# Fitting a minibinder to a Photobacterium nuclease-related domain

The target, a nuclease-related domain-containing protein from Photobacterium, poses a mixed chemical problem. Its site combines a strand edge that offers backbone hydrogen bonds, a hydrophobic surface, and charged groups that are costly to strip of water. A binder has to accommodate them all at once.

Target sequence: MGIVVNNVTLSIDDSTTQIDHVLICTKGVFVIEIKHYSGWIYGDAKQKQWMQVFFKKRSQFQNPIHQNYKHIKAIQALFDFVSADKIKSFVVFTGDGEFKTSRSKDVVLLDGIKDWMNQHENHVLSLNRIQFCYGRLEYFVCLIVRKLINCICRFYLNDRKYNL

Starting binder sequence: QPMPPRNPTIFDDGGNNDVLVKQLNMIALYSVRQKMRRAGASTKEVRRTLKKIRKWAKKEGLLSDKDDDD

This is the structural model for those sequences.
Amino acid sequence: MGIVVNNVTLSIDDSTTQIDHVLICTKGVFVIEIKHYSGWIYGDAKQKQWMQVFFKKRSQFQNPIHQNYKHIKAIQALFDFVSADKIKSFVVFTGDGEFKTSRSKDVVLLDGIKDWMNQHENHVLSLNRIQFCYGRLEYFVCLIVRKLINCICRFYLNDRKYNL
Amino acid sequence: QPMPPRNPTIFDDGGNNDVLVKQLNMIALYSVRQKMRRAGASTKEVRRTLKKIRKWAKKEGLLSDKDDDD
Repeated sequence: MGIVVNNVTLSIDDSTTQIDHVLICTKGVFVIEIKHYSGWIYGDAKQKQWMQVFFKKRSQFQNPIHQNYKHIKAIQALFDFVSADKIKSFVVFTGDGEFKTSRSKDVVLLDGIKDWMNQHENHVLSLNRIQFCYGRLEYFVCLIVRKLINCICRFYLNDRKYNL
Repeated sequence: QPMPPRNPTIFDDGGNNDVLVKQLNMIALYSVRQKMRRAGASTKEVRRTLKKIRKWAKKEGLLSDKDDDD
């Protein structure tokens, strides 16, 4: 049994973060960031910005490992009943880009997905744990919608304080 | 044009890594489509990009030909 949830918005501290995909399966919880770049890619795990070179143009983009770290922290807080070592970062590059620097183990190209997934053992999460993760995620989405409704109601009530 | 995947998507992997890899490839295609549309790419640009990714993924054995019949 596996569950994929797309475009997850979670609160962390005083802000929100949007997660591309969360995969919940017997191998664990995978927090997935998808990037699509061509040309040459330069960056290591510690660099704040990575660089793309394409037809002699240089472009910078946020290190996706750092971006996904914020996502991991939000998921760890939500799934506080799951050990942190069972919640894993996964960054996938879908373009025809070539890495010119060494990659961390959690950054792959499309052709690396199979080998990367095969490194993970089954039976890390039970079916009950998978269902509970999804239930917790679904409940949190409902809570965000309720907070937005309450904010709209408070604005409407404050606007009606003007005796017109 | 193919319909976007259900959200959430619930599937039975039967402990089979090939099913998981297939789901990850489908997620990647969906994510690229959504990110390109958000950046203002035309329908033709999106279709061309997804076709390249699908062709490449089939060559590497990451997608089967049966997936194209849907």

This 70-residue minibinder meets the target mainly through a strand and two helices. Each design makes replacements in the incumbent, the best binder so far, and is compared with it. All structures and outcomes here come from computation, not experiment. Residues belong to the binder unless identified as the target's.

## 1. M3→P

M3 lies in the N-terminal loop and has no lasting contact with the target. With M3→P in place, predicted binding stays level. Proline finds no steady partner either, which probably explains the indifference. The incumbent stays.

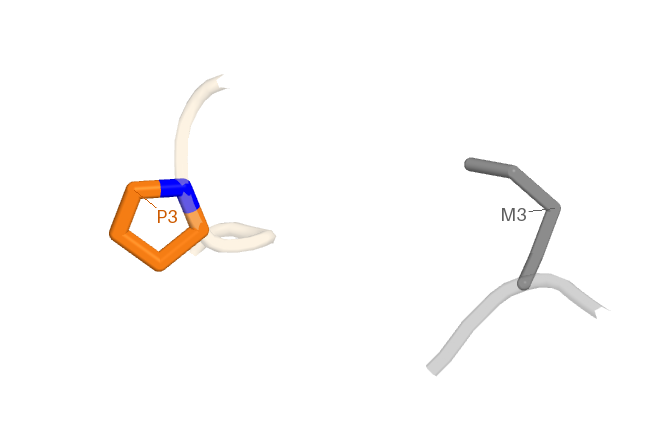
M3→P, with the old binder overlaid on the new pose, the old side chain gray and the new one orange; target residues, blue in close-ups, are too distant to appear. The close-ups each come from a single predicted structure, whose polar contacts are dashed; only those that persist from model to model count as bonds in the text.

## 2. L20→Y/S31→Q/R38→Y

In the first helix, L20 rests against target C25, K27 and M117, S31 hydrogen-bonds to target H21, and R38 grazes target N7 and Q18. Applied to this binder, the replacements are predicted to be detrimental to binding, and they are dropped. The variant cannot be placed reliably. Tyrosine may be too bulky for leucine's space, but no replacement can be singled out.

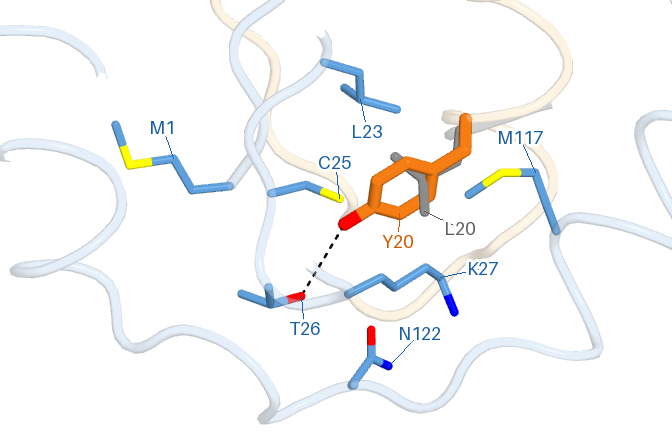
L20→Y among target residues including C25, K27 and M117.

## 3. F11→T/D13→I/K35→H

Strand residue F11 pairs its backbone with target G2 and touches target L23, while loop residue D13 hydrogen-bonds to the backbone of target M1. K35, in the first helix, forms salt bridges with target D20 and E33. In the model, this combination appears highly detrimental to binding and is rejected. No dependable pose emerges, but giving up an aromatic ring, a hydrogen-bonding side chain and a positive charge could each contribute.

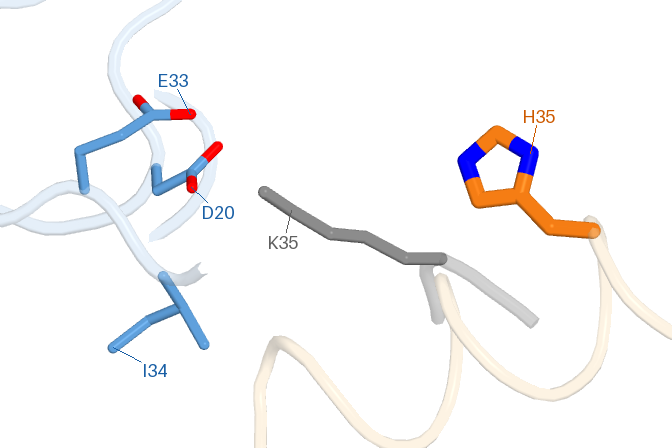
K35→H, overlaid on the earlier pose, with target D20, E33 and I34.

## 4. F11→K/D12→L/I53→E

F11 lies against target G2 and L23, loop residue D12 brushes target M1, and I53 in the second helix meets target H36. It would seem that these replacements leave predicted affinity lower, so the incumbent stands. The new contacts are uncertain. Placing charges at two hydrophobic contacts may carry a desolvation cost, though D12→L could also matter.

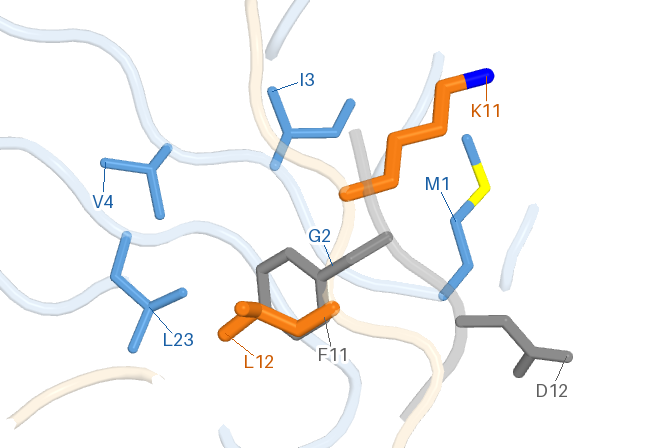
F11→K/D12→L, overlaid on the earlier pose, with target M1 through V4 and L23.

## 5. D12→I

Here D12, with its faint contact to target M1, changes alone. With D12→I in place, computed binding falls, and aspartate is retained. The variant's placement is unresolved, and so slight a contact does not explain the loss. The loop may simply prefer a polar residue.

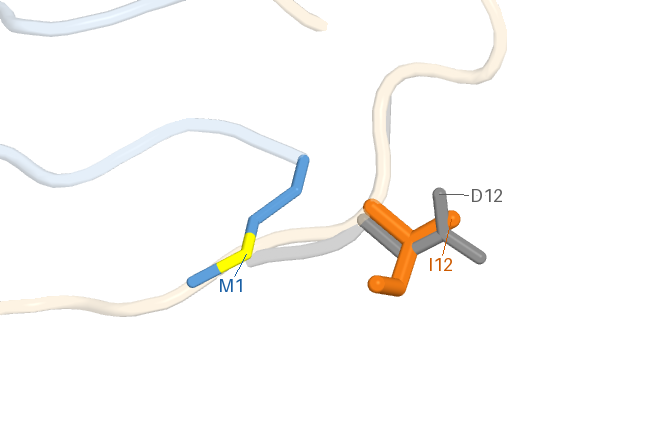
D12→I beside target M1.

## 6. L20→V/V32→A/K35→I

Along the first helix, L20 touches target C25, K27 and M117, V32 touches target H36 and T94, and K35 pairs with target D20 and E33. This set is predicted to be detrimental to binding and is not kept. Without a trustworthy pose, one can only infer a cost from shortening two packing side chains, removing the salt bridges, or both.

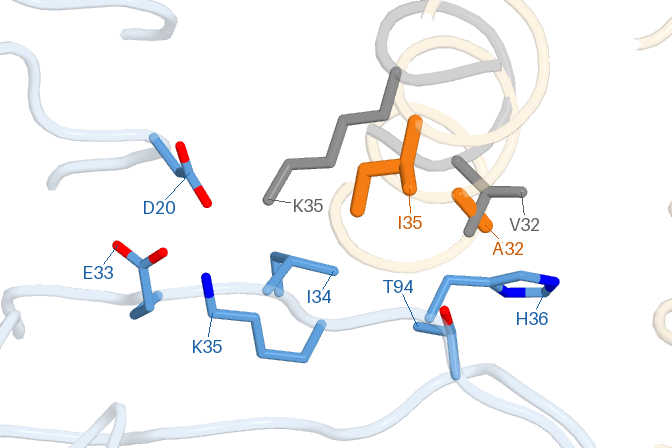
V32→A/K35→I with target residues including D20, E33, H36 and T94.

## 7. T9→K

T9 sits in the strand, its backbone hydrogen-bonded to that of target V4. T9→K appears detrimental to modelled binding, so threonine stays. The bound arrangement is unclear. Lysine could make the same backbone bond, but β-branched threonine favors an extended conformation and may help hold the strand in shape.

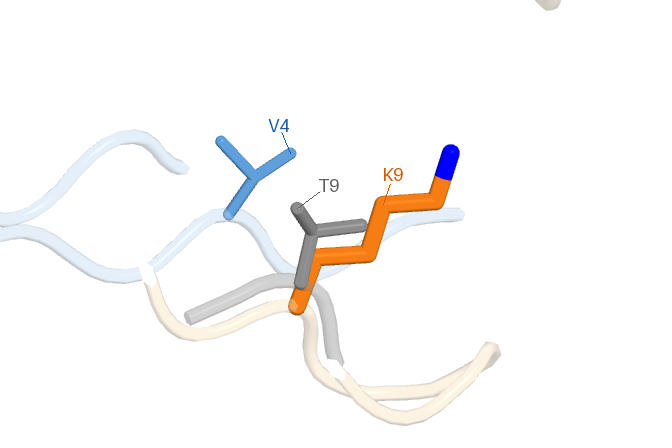
T9→K beside target V4.

## 8. N7→Y/I10→K/F11→H

Within the strand, N7 hydrogen-bonds to the backbone of target N6, I10 leans on target I3, and F11 covers target G2 and L23. It would seem that the replacements leave predicted affinity far lower, and none is carried forward. No convincing complex results. Making neighboring hydrophobic residues polar is a plausible cause, although the tyrosine's effect cannot be separated.

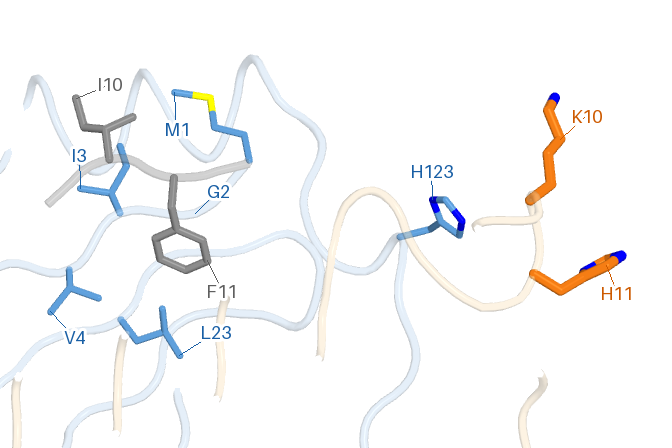
I10→K/F11→H, overlaid on the earlier pose, with target residues including G2, I3 and L23.

## 9. L24→V

L24 projects from the first helix onto target I113 and M117. With L24→V in place, predicted binding rises, and this design becomes the incumbent. Valine touches target F90 and I113. Elsewhere, F11 gains contact with target I3, V21 with target M117, and I27 with target I34, while N7 releases target N6 and I10 leaves target I3. The shorter side chain may let the helix settle more snugly onto the hydrophobic surface.

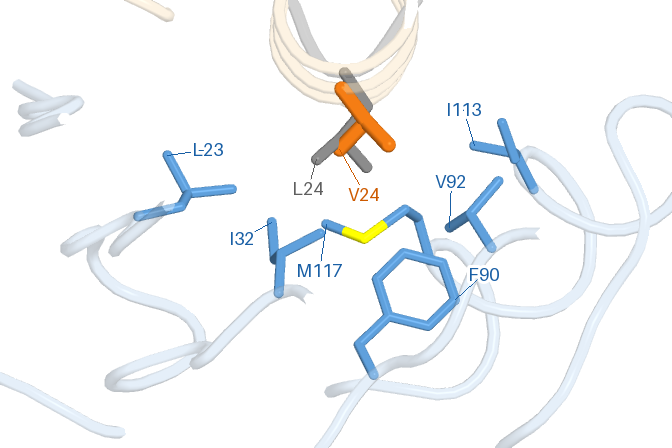
L24→V among target residues including F90, I113 and M117.

## 10. I10→T/G15→Q/S31→E

In the incumbent, I10 contacts target Y134, loop residue G15 skims target N122, and S31 bonds to target H21 while touching target I34. Applied together, the replacements are predicted to be strongly detrimental to binding and are discarded. The new geometry is uncertain. Glutamate might be repelled by nearby target D20, but lost packing at position 10 or lost glycine flexibility could also be responsible.

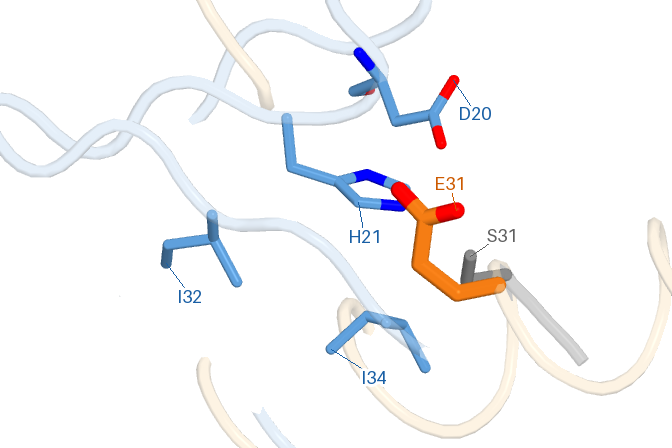
S31→E, overlaid on the earlier pose, with target D20, H21, I32 and I34.

## 11. N7→T

N7, at the start of the strand, has no persistent target contact in this incumbent. N7→T appears inconsequential for predicted binding. Threonine also lacks a partner, which may be why little changes, although I10 picks up target M1. Asparagine remains.

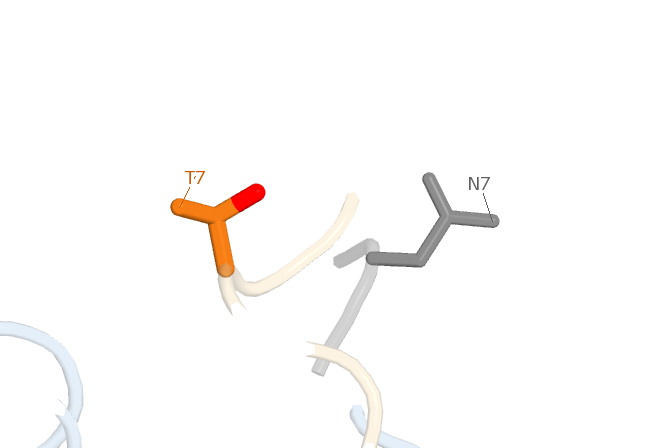
N7→T, with the old binder overlaid on the new pose and no target residue near enough to draw.

## 12. W56→R

W56, in the second helix, lies against target G95, D96 and L110. It would seem that W56→R leaves computed affinity much higher, making this the incumbent. Arginine keeps contact with target G95 and L110 and adds hydrogen bonds to the backbone of target T94 and G95. Its hydrocarbon stem probably preserves packing while its guanidinium group satisfies the loop's carbonyls. This apparently outweighs the loss of the salt bridge from D18 to target K114.

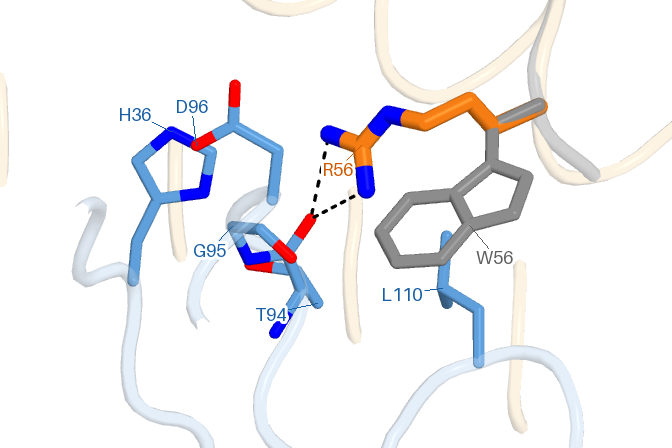
W56→R with target H36, T94, G95, D96 and L110.

## 13. M3→P/P8→V/N25→V

M3 now lightly touches target V141 and V145, P8 in the strand meets target Y134, and N25 in the first helix just reaches target L110. With these replacements in place, predicted binding rises, and all pass into the incumbent.

V8 contacts target V5 and Y134, whereas P3 only grazes target T9 and Q18, and V25 target I113. P4 and P5 engage target N7, and R6 forms a salt bridge with target E138, though K35 loses its bridge to target D20. Valine may suit the strand better than proline, but its contribution is not isolated. M3→P alone makes no clear difference in design 1.

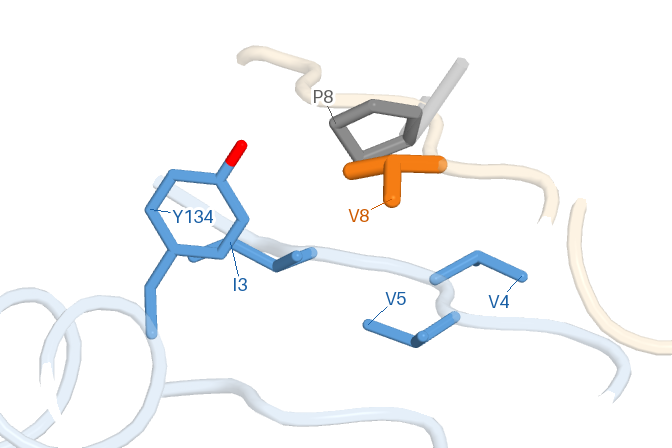
P8→V with target I3, V4, V5 and Y134.

## 14. S31→Q

S31 hydrogen-bonds to target H21 and sits against target I34. Applied to this binder, S31→Q is predicted to be neutral for binding, so serine stays. Glutamine keeps those contacts and adds a hydrogen bond to target D20. Losses elsewhere may cancel the gain: K35 parts from target E33, F11 from target V4, and I53 from target T94. The result suggests that the tyrosines are the likelier problem in design 2, although the background differs.

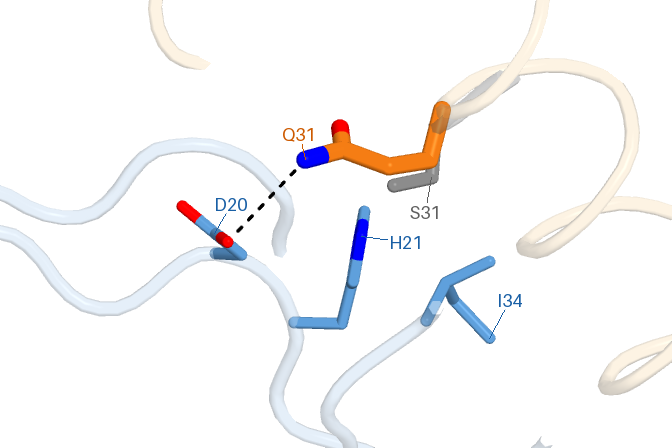
S31→Q with target D20, H21 and I34.

## 15. Q23→M

Q23, in the first helix, makes only glancing contact with target V4. Q23→M appears inconsequential for modelled binding and is not adopted. Methionine settles against target V4, but I27 loses target I34, so one hydrophobic contact may simply be traded for another.

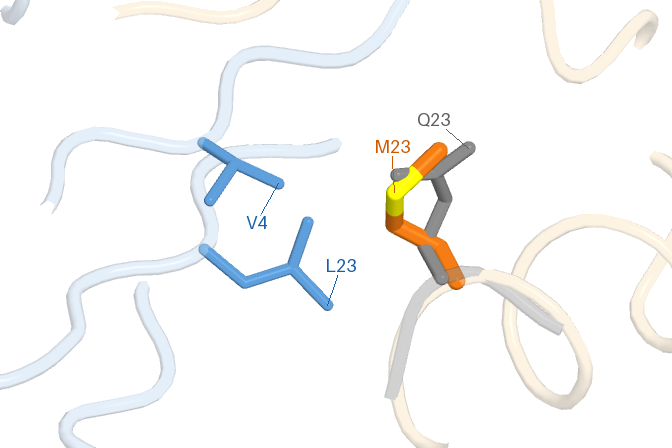
Q23→M with target V4 and L23.

## 16. V21→I

V21, in the first helix, nestles against target I113, K114 and M117. It would seem that V21→I leaves expected affinity where it was, and the incumbent holds. Isoleucine retains target K114 and M117 but not I113. I10 gains target Y134 and Q23 gains target V4, while the bridge from D18 to target K114, present again in the incumbent, breaks. The extra carbon seems to redistribute contacts without net benefit.

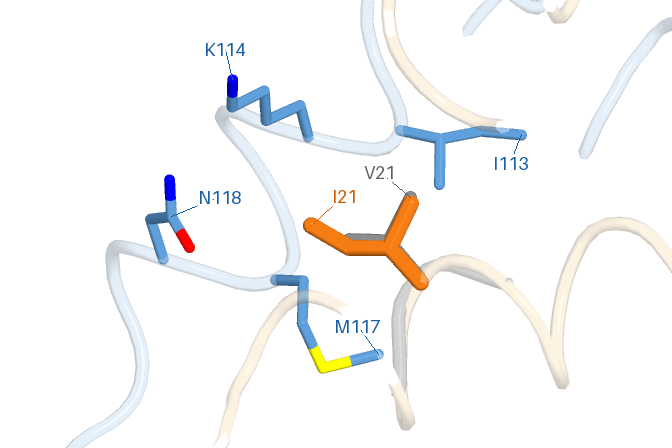
V21→I with target I113, K114, M117 and N118.

## What this target wants from a binder

The best binder overall is design 13, which carries M3→P/P8→V/L24→V/N25→V/W56→R. It is predicted to bind far better than the start, and its interface is modelled with confidence.

Final sequence: QPPPPRNVTIFDDGGNNDVLVKQVVMIALYSVRQKMRRAGASTKEVRRTLKKIRKRAKKEGLLSDKDDDD

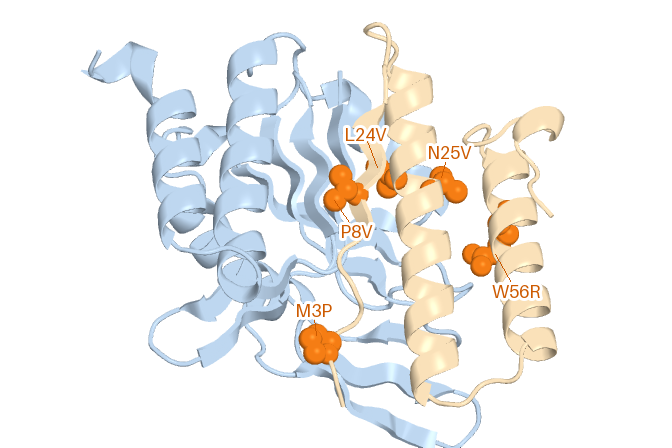
The final complex, with the target pale blue, the binder pale orange, and side chains that differ from the start as orange spheres.

The predictions favor a strand whose backbone at positions 7, 9 and 11 pairs with target N6, V4 and G2, with β-branched residues at 8 to 10 and phenylalanine at 11. On the first helix, they favor aliphatic side chains at 20, 21, 24 and 27, especially compact valine at 24 against target F90 and I113. An uncharged hydrogen-bonding residue at 31 suits target H21, and lysine at 35 complements target E33. On the second helix, I53 supplies packing, and arginine is strongly preferred to tryptophan at 56, where it reaches the backbone of target T94 and G95.

The predictions disfavor lysine at 9 and isoleucine at 12. More tentatively, since the replacements come in groups, they argue against polar residues at 10 and 11, acids at 31 and 53, resizing L20, and removing the charge at 35. Larger side chains at 21, 23 and 31 bring no predicted gain, so a new contact should always be weighed against those lost elsewhere.